The target is a 3'-5' exoribonuclease from Aeromonas.

Target sequence: MQSGNQVSHYPRHPTVTPCVAPLDIETLAKTVDAVIATIALVARNVVTKEVLGEFYVRVNLEQPGRVTDEETLSFWHGQRESNPEAWGEVFGYSDDRIQLVDALIGLKSFIEDIERSTGMCVEVMGNGPEFDNTILTHASQQLGLGDLWHFRRNESMRTVVWMGRLLLGVDPKYQVPFIGVPHHALHDARHEGCTITEIVQAFIHALPTPGHE

Starting binder: GNLQRVRAARAEVQRLIREVDAMPDNRYTRKLRQFLDAALNILNYLVAEAEEIEQAAADGDDPDEVEDAQSQAAFNIWFMTIMVNLIQEKVDAG

Computed backbone of the complex, before any changes:
């Protein structure tokens, strides 16, 4: 473990990579065993701003062993009139829906492909992870697939905002415009990715440039 | 683990502070020093937090709360490591 000289106390470069992937799901319940209607993951390099890939699937709603609840179904029935595009993603007929087991295998493969092609570790960011990440992990375990990613890769959007304020000083008020349809998993995931990217970019721009200060 | 990673990040900032202090005193190096001071303050907090979380785990505290804290700490360390790496690039460029 330790070499016992001063070089071992002061590593030159952290091995952490700047890939974050906002995760967003839409569900038919609020419990860990909820029916999962849609899954989105948007992987980004937050330093270069590159979108490394987007994953989005609509899932067949007949999921044995998973539940719906009355409050959540009532919420979605209200969306039919007020937000029909979001309602349609969850309930509308489509021949592109896949079985939950295939969606989870696809999600795991998508993450592995990003990691293999880029050499980066993917940080999976929920809003918060106690909902999105936990529900997917439960579903994966229930189907015998094990973990989709290591639990230490679970991340929270709120902390990025707080850390940005600490590094940049008092009261940097910042609002990233939302683009798309609220309660659409892919659009929500994109928005989270844009937000963390803007915080990192604000820090990059605050750093001085040699010879220009 | 978390504690090893955050201590390594803090040590890197301490090394960068010494490197910047050895550079010519100008607006550029003073600005870099200000960012390194802020990063050191945050990393001192994160080290103390990681130490407290390890103690809570050893004391048998609620495992769900300990796991949540470990995950949050890992993210905080990841974010600070990215920021320290960006500062390092500026120190190398100066």
């Amino acid at each position: 473990m330790q070499s016992g000289n001063q070089v071992s106390h002061y590593p030159r470069h952290p091995t952490v990579t700047p890939c974050v992937a906002p995760l967003d799901i839409e569900t038919l319940a609020k419990t860990v065993d909820a029916v999962i209607a849609t899954i989105a993951l948007v992987a980004r390099n937050v330093v270069t701003k590159e979108v490394l890939g987007e994953f989005y699937v609509r899932v067949n709603l007949e999921q044995p062993g998973r539940v719906t609840d009355e409050e959540t179904l009532s919420f979605w029935h209200g969306q039919r009139e007020s937000n029909p595009e979001a309602w349609g993603e969850v309930f509308g007929y489509s021949d592109d829906r896949i079985q939950l087991v295939d969606a989870l295998i696809g999600l795991k493969s998508f993450i592995e492909d990003i990691e293999r092609s880029t050499g980066m570790c993917v940080e999976v960011m929920g809003n918060g992870p106690e909902f999105d990440n936990t529900i997917l992990t439960h579903a994966s375990q229930q189907l015998g697939l094990g973990d989709l990613w290591h639990f230490r890769r679970n991340e929270s959007m709120r902390t990025v905002v707080w850390m940005g304020r600490l590094l940049l000083g008092v009261d940097p008020k910042y609002q990233v415009p939302f683009i798309g349809v609220p309660h659409h998993a892919l659009h929500d995931a994109r928005h989270e990715g844009c937000t963390i990217t803007e915080i990192v970019q604000a820090f990059i721009h605050a750093l001085p440039t040699p010879g220009h200060e | 683990g978390n504690l090893q990673r955050v201590r390594a990040a803090r040590a890197e900032v301490q090394r960068l502070i010494r490197e910047v202090d050895a550079m010519p005193d100008n607006r550029y190096t003073r600005k870099l020093r200000q960012f390194l001071d802020a990063a050191l303050n945050i990393l001192n907090y994160l080290v103390a937090e990681a130490e407290e979380i390890e103690q809570a785990a050893a004391d048998g505290d609620d495992p769900d709360e300990v796991e949540d804290a470990q995950s949050q700490a890992a993210f905080n360390i990841w974010f600070m490591t990215i920021m320290v790496n960006l500062i390092q690039e500026k120190v190398d460029a100066g």

All structures and binding effects here are computed predictions, not measurements.

## Trial 1

With F79→M, the binder is predicted to bind less strongly than the template (the best design so far). F79, in binder helix 3, rests against target V160, M163 and L167. Flexible methionine may fill this hydrophobic patch less well than a rigid ring, and the variant has no reliable docking position.

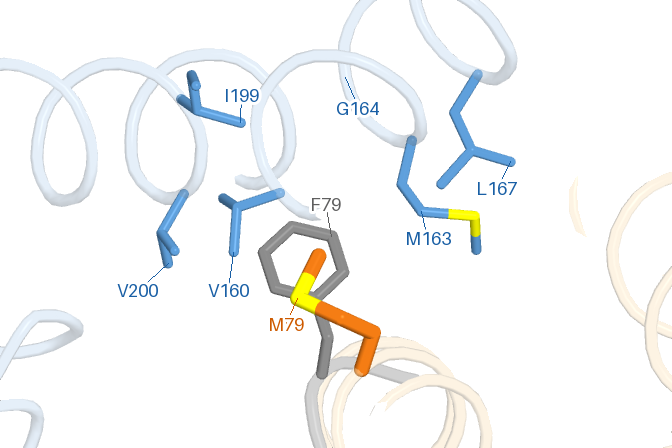
F79→M near target V160, M163 and L167, with the old side chain gray, the new one orange and target residues blue. Dashes in these pictures mark polar contacts in a single prediction; the text goes by what most predictions agree on, which may be fewer bonds.

## Trial 2

The L32→N + E67→R + N85→T variant is predicted to associate less readily than the template. In the template, L32 (helix 2) touches target P208, while E67 and N85 (helix 3) meet target F151 and graze H13, respectively. Losing leucine's nonpolar contact could hurt, but the placement is uncertain and no change is tested alone.

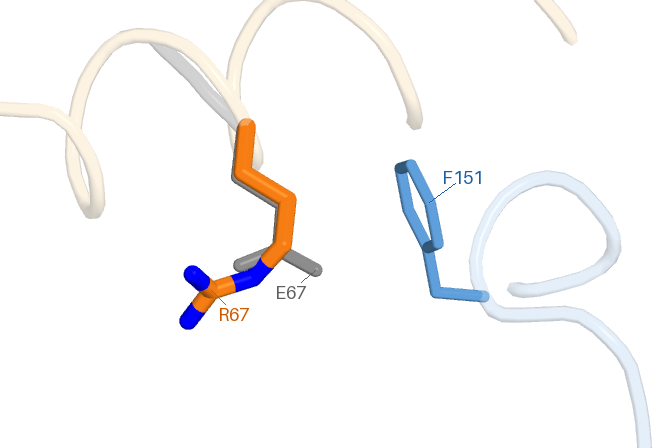
E67→R beside target F151, with the variant overlaid on the template's pose.

## Trial 3

In a word, the prediction for S71→D + F75→L + N76→H is "better", and this becomes the template. All three sit in helix 3. D71 loses serine's hydrogen bond to the target F151 backbone. Where F75 touched target E155, T159 and V160, L75 touches P129 and N154 through S156. H76 settles against target T159, W162 and M163, more contact than asparagine made. Leucine may leave room for histidine, though the credit can't be divided.

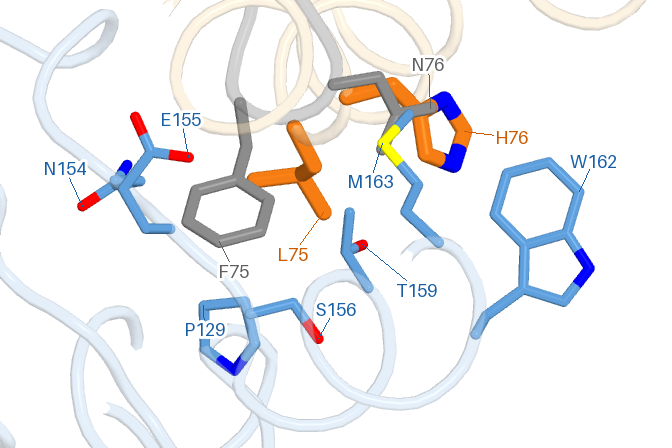
F75→L + N76→H among target P129, E155, T159, W162 and M163.

## Trial 4

The L75→F variant probably binds much less strongly, according to the model. Leucine's contacts with target P129 and N154 through S156 give way to an uncertain placement. The starting binder accommodates phenylalanine here, so I suspect a poor fit with the new H76 or D71.

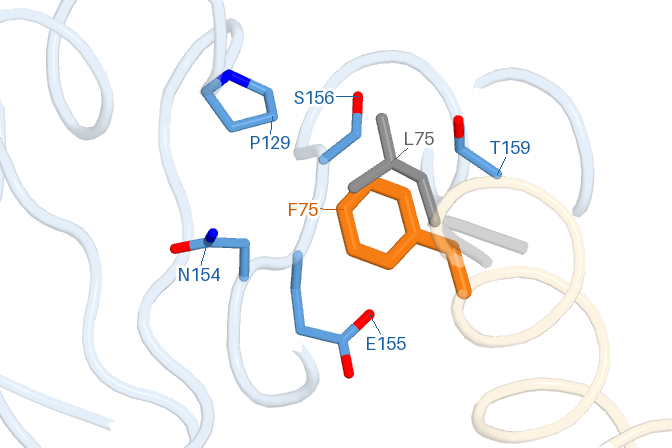
L75→F near target P129, N154, E155 and S156.

## Trial 5

Predicted affinity after I82→V falls sharply relative to the template. I82, in helix 3, lies against target V16 and P18. Valine is just one carbon smaller, yet no convincing complex emerges, suggesting that this contact needs isoleucine's reach.

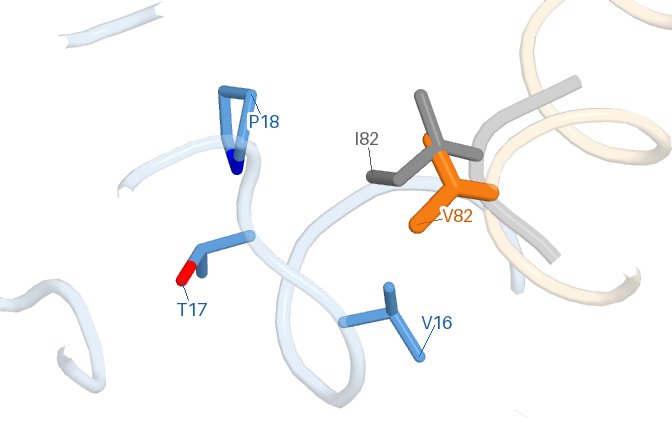
I82→V by target V16 and P18, overlaid on the template's pose.

## Trial 6

If the binder gets I42→F, it is expected to bind far less strongly. I42, in helix 2, nestles against target L166 and L167. The variant doesn't dock reliably, perhaps because the ring is too bulky for that space.

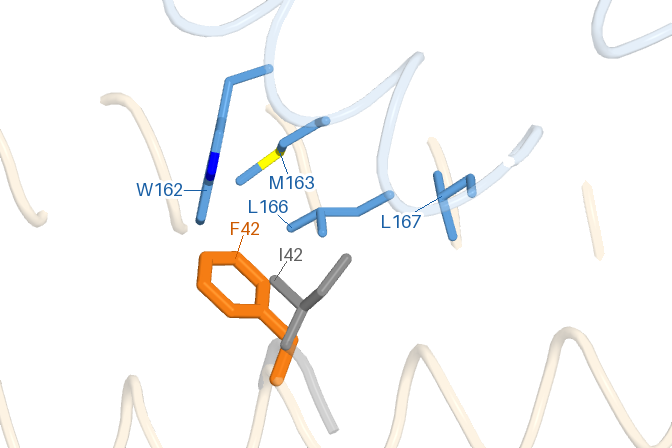
I42→F by target L166 and L167, overlaid on the template's pose.

## Trial 7

The F35→M + M83→Q + K90→R variant is modelled to associate far less readily. In the template, F35 (helix 2) covers target F203, A206 and L207. In helix 3, M83 touches target L167 and F203, and K90 lies along L207 and P208, hydrogen bonding to the latter's backbone. The variant's position is unresolved. Removing a ring and adding a polar amide on this greasy surface are both plausible culprits.

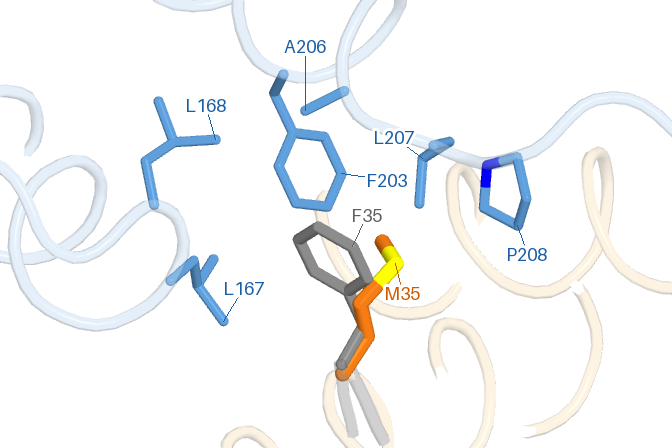
F35→M near target F203, A206 and L207, overlaid on the template's pose.

## Trial 8

My summary of the prediction for N2→E + L32→E + A93→Q is "much worse". In the template, N2 (helix 1) has no stable target contact, A93 only brushes target P210, and L32 leans on P208. No dependable pose results. Both polar replacements of L32 fare poorly, which suggests it matters, though neither comes alone.

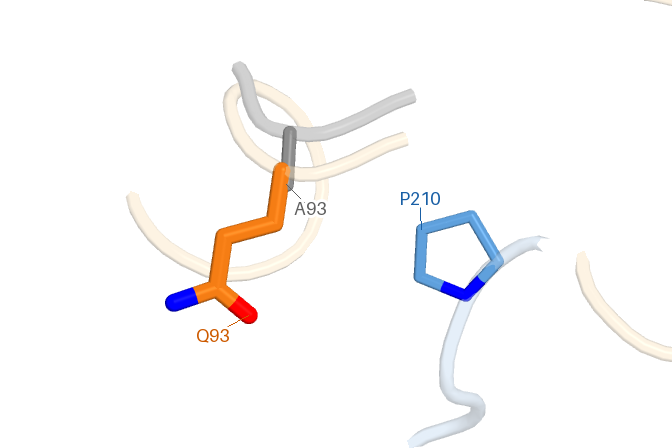
A93→Q beside target P210, overlaid on the template's pose.

## Trial 9

The K31→G variant is likely, by computation, to bind much more weakly. K31 rests on target P208. Glycine removes that side chain and may also loosen binder helix 2, and either could explain why the docking becomes uncertain.

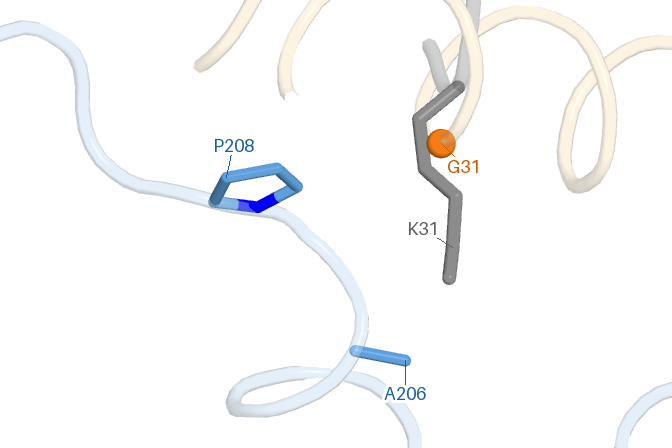
K31→G near target A206 and P208.

## Trial 10

Computed affinity after E12→Y rises greatly, making this the new template. E12, in helix 1, has no lasting target contact, whereas tyrosine reaches target P14. Aromatic rings stack well on proline, so this plausibly extends the interface. Binder I42 also gains contact with target W162.

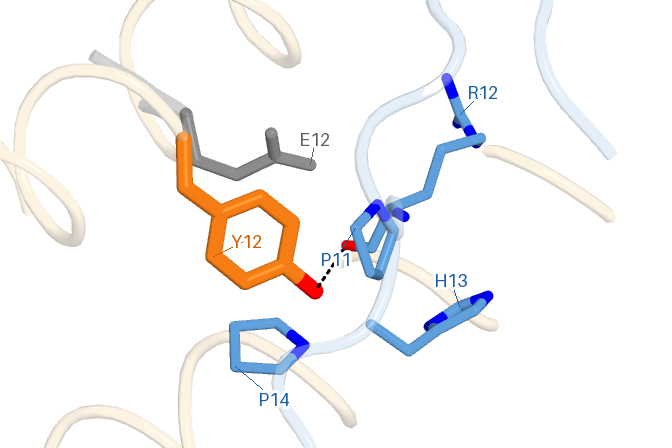
E12→Y beside the target loop from P11 to P14.

## Trial 11

Given N26→T + D68→Y + L75→F, the binder is predicted to bind far less strongly. Neither N26 (in a loop) nor D68 (helix 3) steadily touches the target, but L75 meets target P129 and N154 through S156, with a backbone hydrogen bond to T159. The variant finds no clear pose. This echoes trial 4, again with H76 present, although the other changes may contribute.

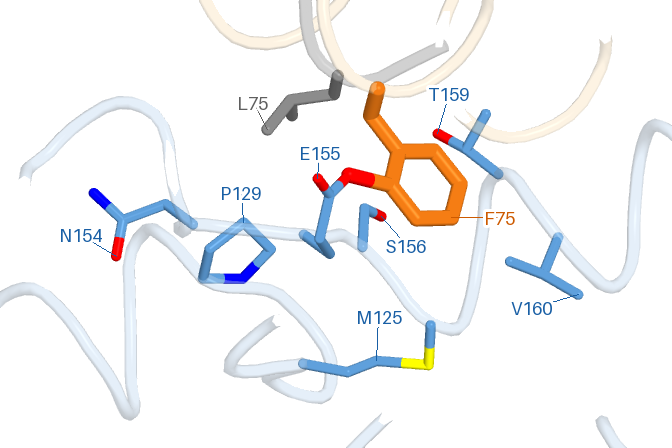
L75→F near target P129, E155, S156 and T159.

## Trial 12

The I87→V variant is expected to associate much less readily than the template. I87, in helix 3, presses against target F203. As at position 82, trimming one carbon leaves the pose uncertain, possibly because valine falls short of its hydrophobic partner.

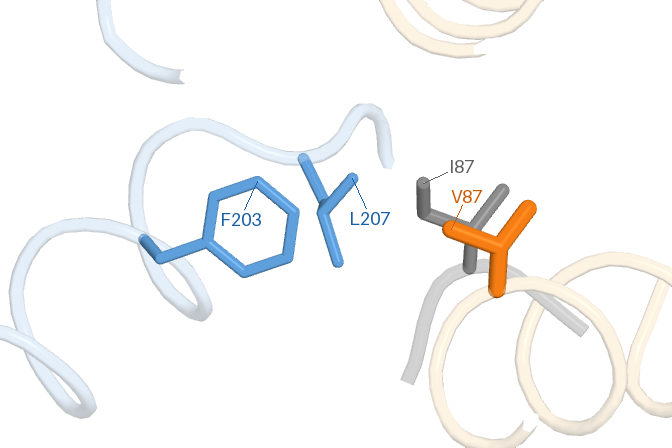
I87→V near target F203 and L207, overlaid on the template's pose.

## Trial 13

For M23→R + D68→Y + D71→G, the computed verdict is "much worse", with no trustworthy pose. None of the original residues holds a steady target contact in this template, so contacts don't explain it. Glycine might destabilize helix 3, but that is a guess.

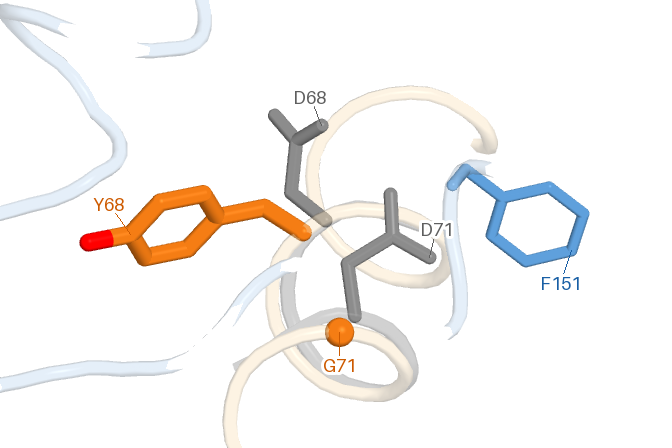
D68→Y + D71→G near target F151, overlaid on the template's pose.

## Trial 14

The A9→L + L75→F + H76→N variant probably binds more strongly, the model says, and becomes the template. L9, in helix 1, reaches target H13, where alanine had no steady contact. F75 trades leucine's site for target V20, E123, M125, E155 and V160. N76 touches only target M163, giving up histidine's contacts with T159 and W162.

Both unfavorable L75→F trials retained H76, so phenylalanine may need the smaller N76 beside it. L9 arrives at the same time, however, so the pairing isn't proven.

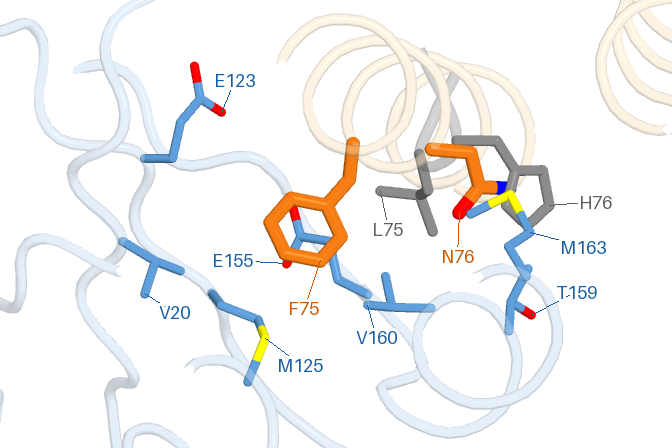
L75→F + H76→N among target V20, E123, M125, E155, V160 and M163.

## Trial 15

Predicted affinity after N85→L stays about the same, so the template is kept. N85, in helix 3, only grazes target V16, and leucine finds no stable partner. Binder L9 shifts from target H13 to Y10. Extra hydrophobicity seems to offer little without a surface to cover.

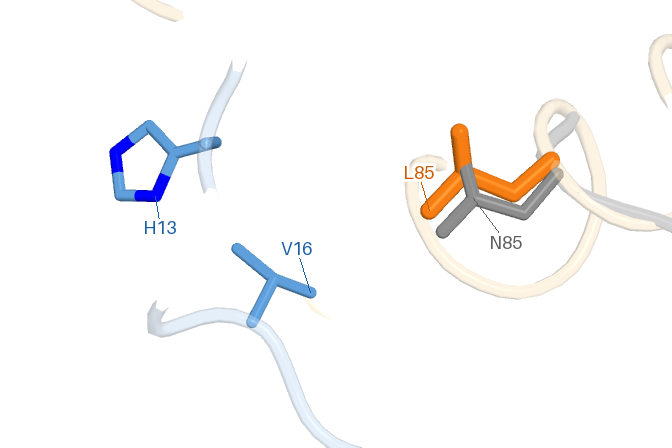
N85→L near target H13 and V16.

## Trial 16

If R5→Y is introduced, the binder is predicted to bind far less strongly. R5, in helix 1, sits near the similarly charged target R152. Tyrosine removes that pairing and contacts target Y10 and H13, while binder N85 gains target R12. But binder L9, F35 and A38 lose contacts with target H13, P208 and L167, respectively. The ring may displace L9 and shift the wider interface.

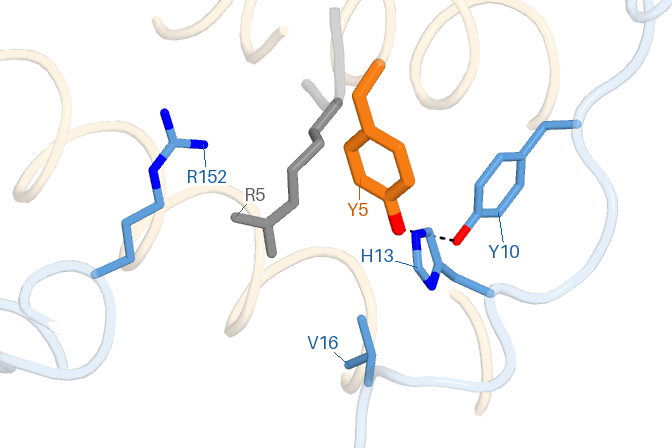
R5→Y among target Y10, H13, V16 and R152.

## What this target wants

The overall best design comes from trial 14. It differs from the start by A9→L + E12→Y + S71→D, and has a confidently modelled interface and much stronger predicted binding.

Final binder: GNLQRVRALRAYVQRLIREVDAMPDNRYTRKLRQFLDAALNILNYLVAEAEEIEQAAADGDDPDEVEDAQDQAAFNIWFMTIMVNLIQEKVDAG

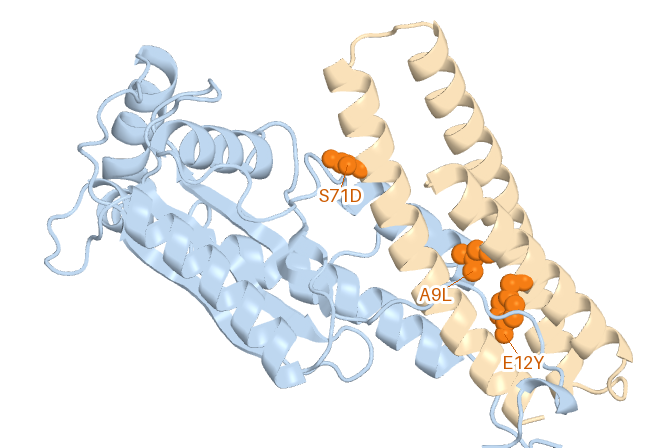
The final complex, with the target pale blue, the binder pale orange and side chains that differ from the start as orange spheres.

The predictions favor a closely fitted hydrophobic center: aromatic F79 on target V160 and M163, full-length isoleucines at 82 and 87 against target V16/P18 and F203, and I42 against L166/L167. Binder W78 also contacts target V16 and P18 in both the starting and final models, though it is never varied. Near target L207 and P208, they favor keeping K31 and, less certainly, L32, F35 and K90.

At the edge, they favor aromatic Y12, which ends up against target H13, alongside nonpolar L9. Acidic D64, E67 and D68 form salt bridges with target R153 in the final model, and D71 hydrogen bonds to its backbone, though none is tested alone. Positions 75 and 76 seem best chosen together, as F75/N76 or L75/H76.

The predictions argue against shortening the isoleucines at 82 and 87, methionine at 79, glycine at 31, phenylalanine at 42, tyrosine at 5, and pairing F75 with H76.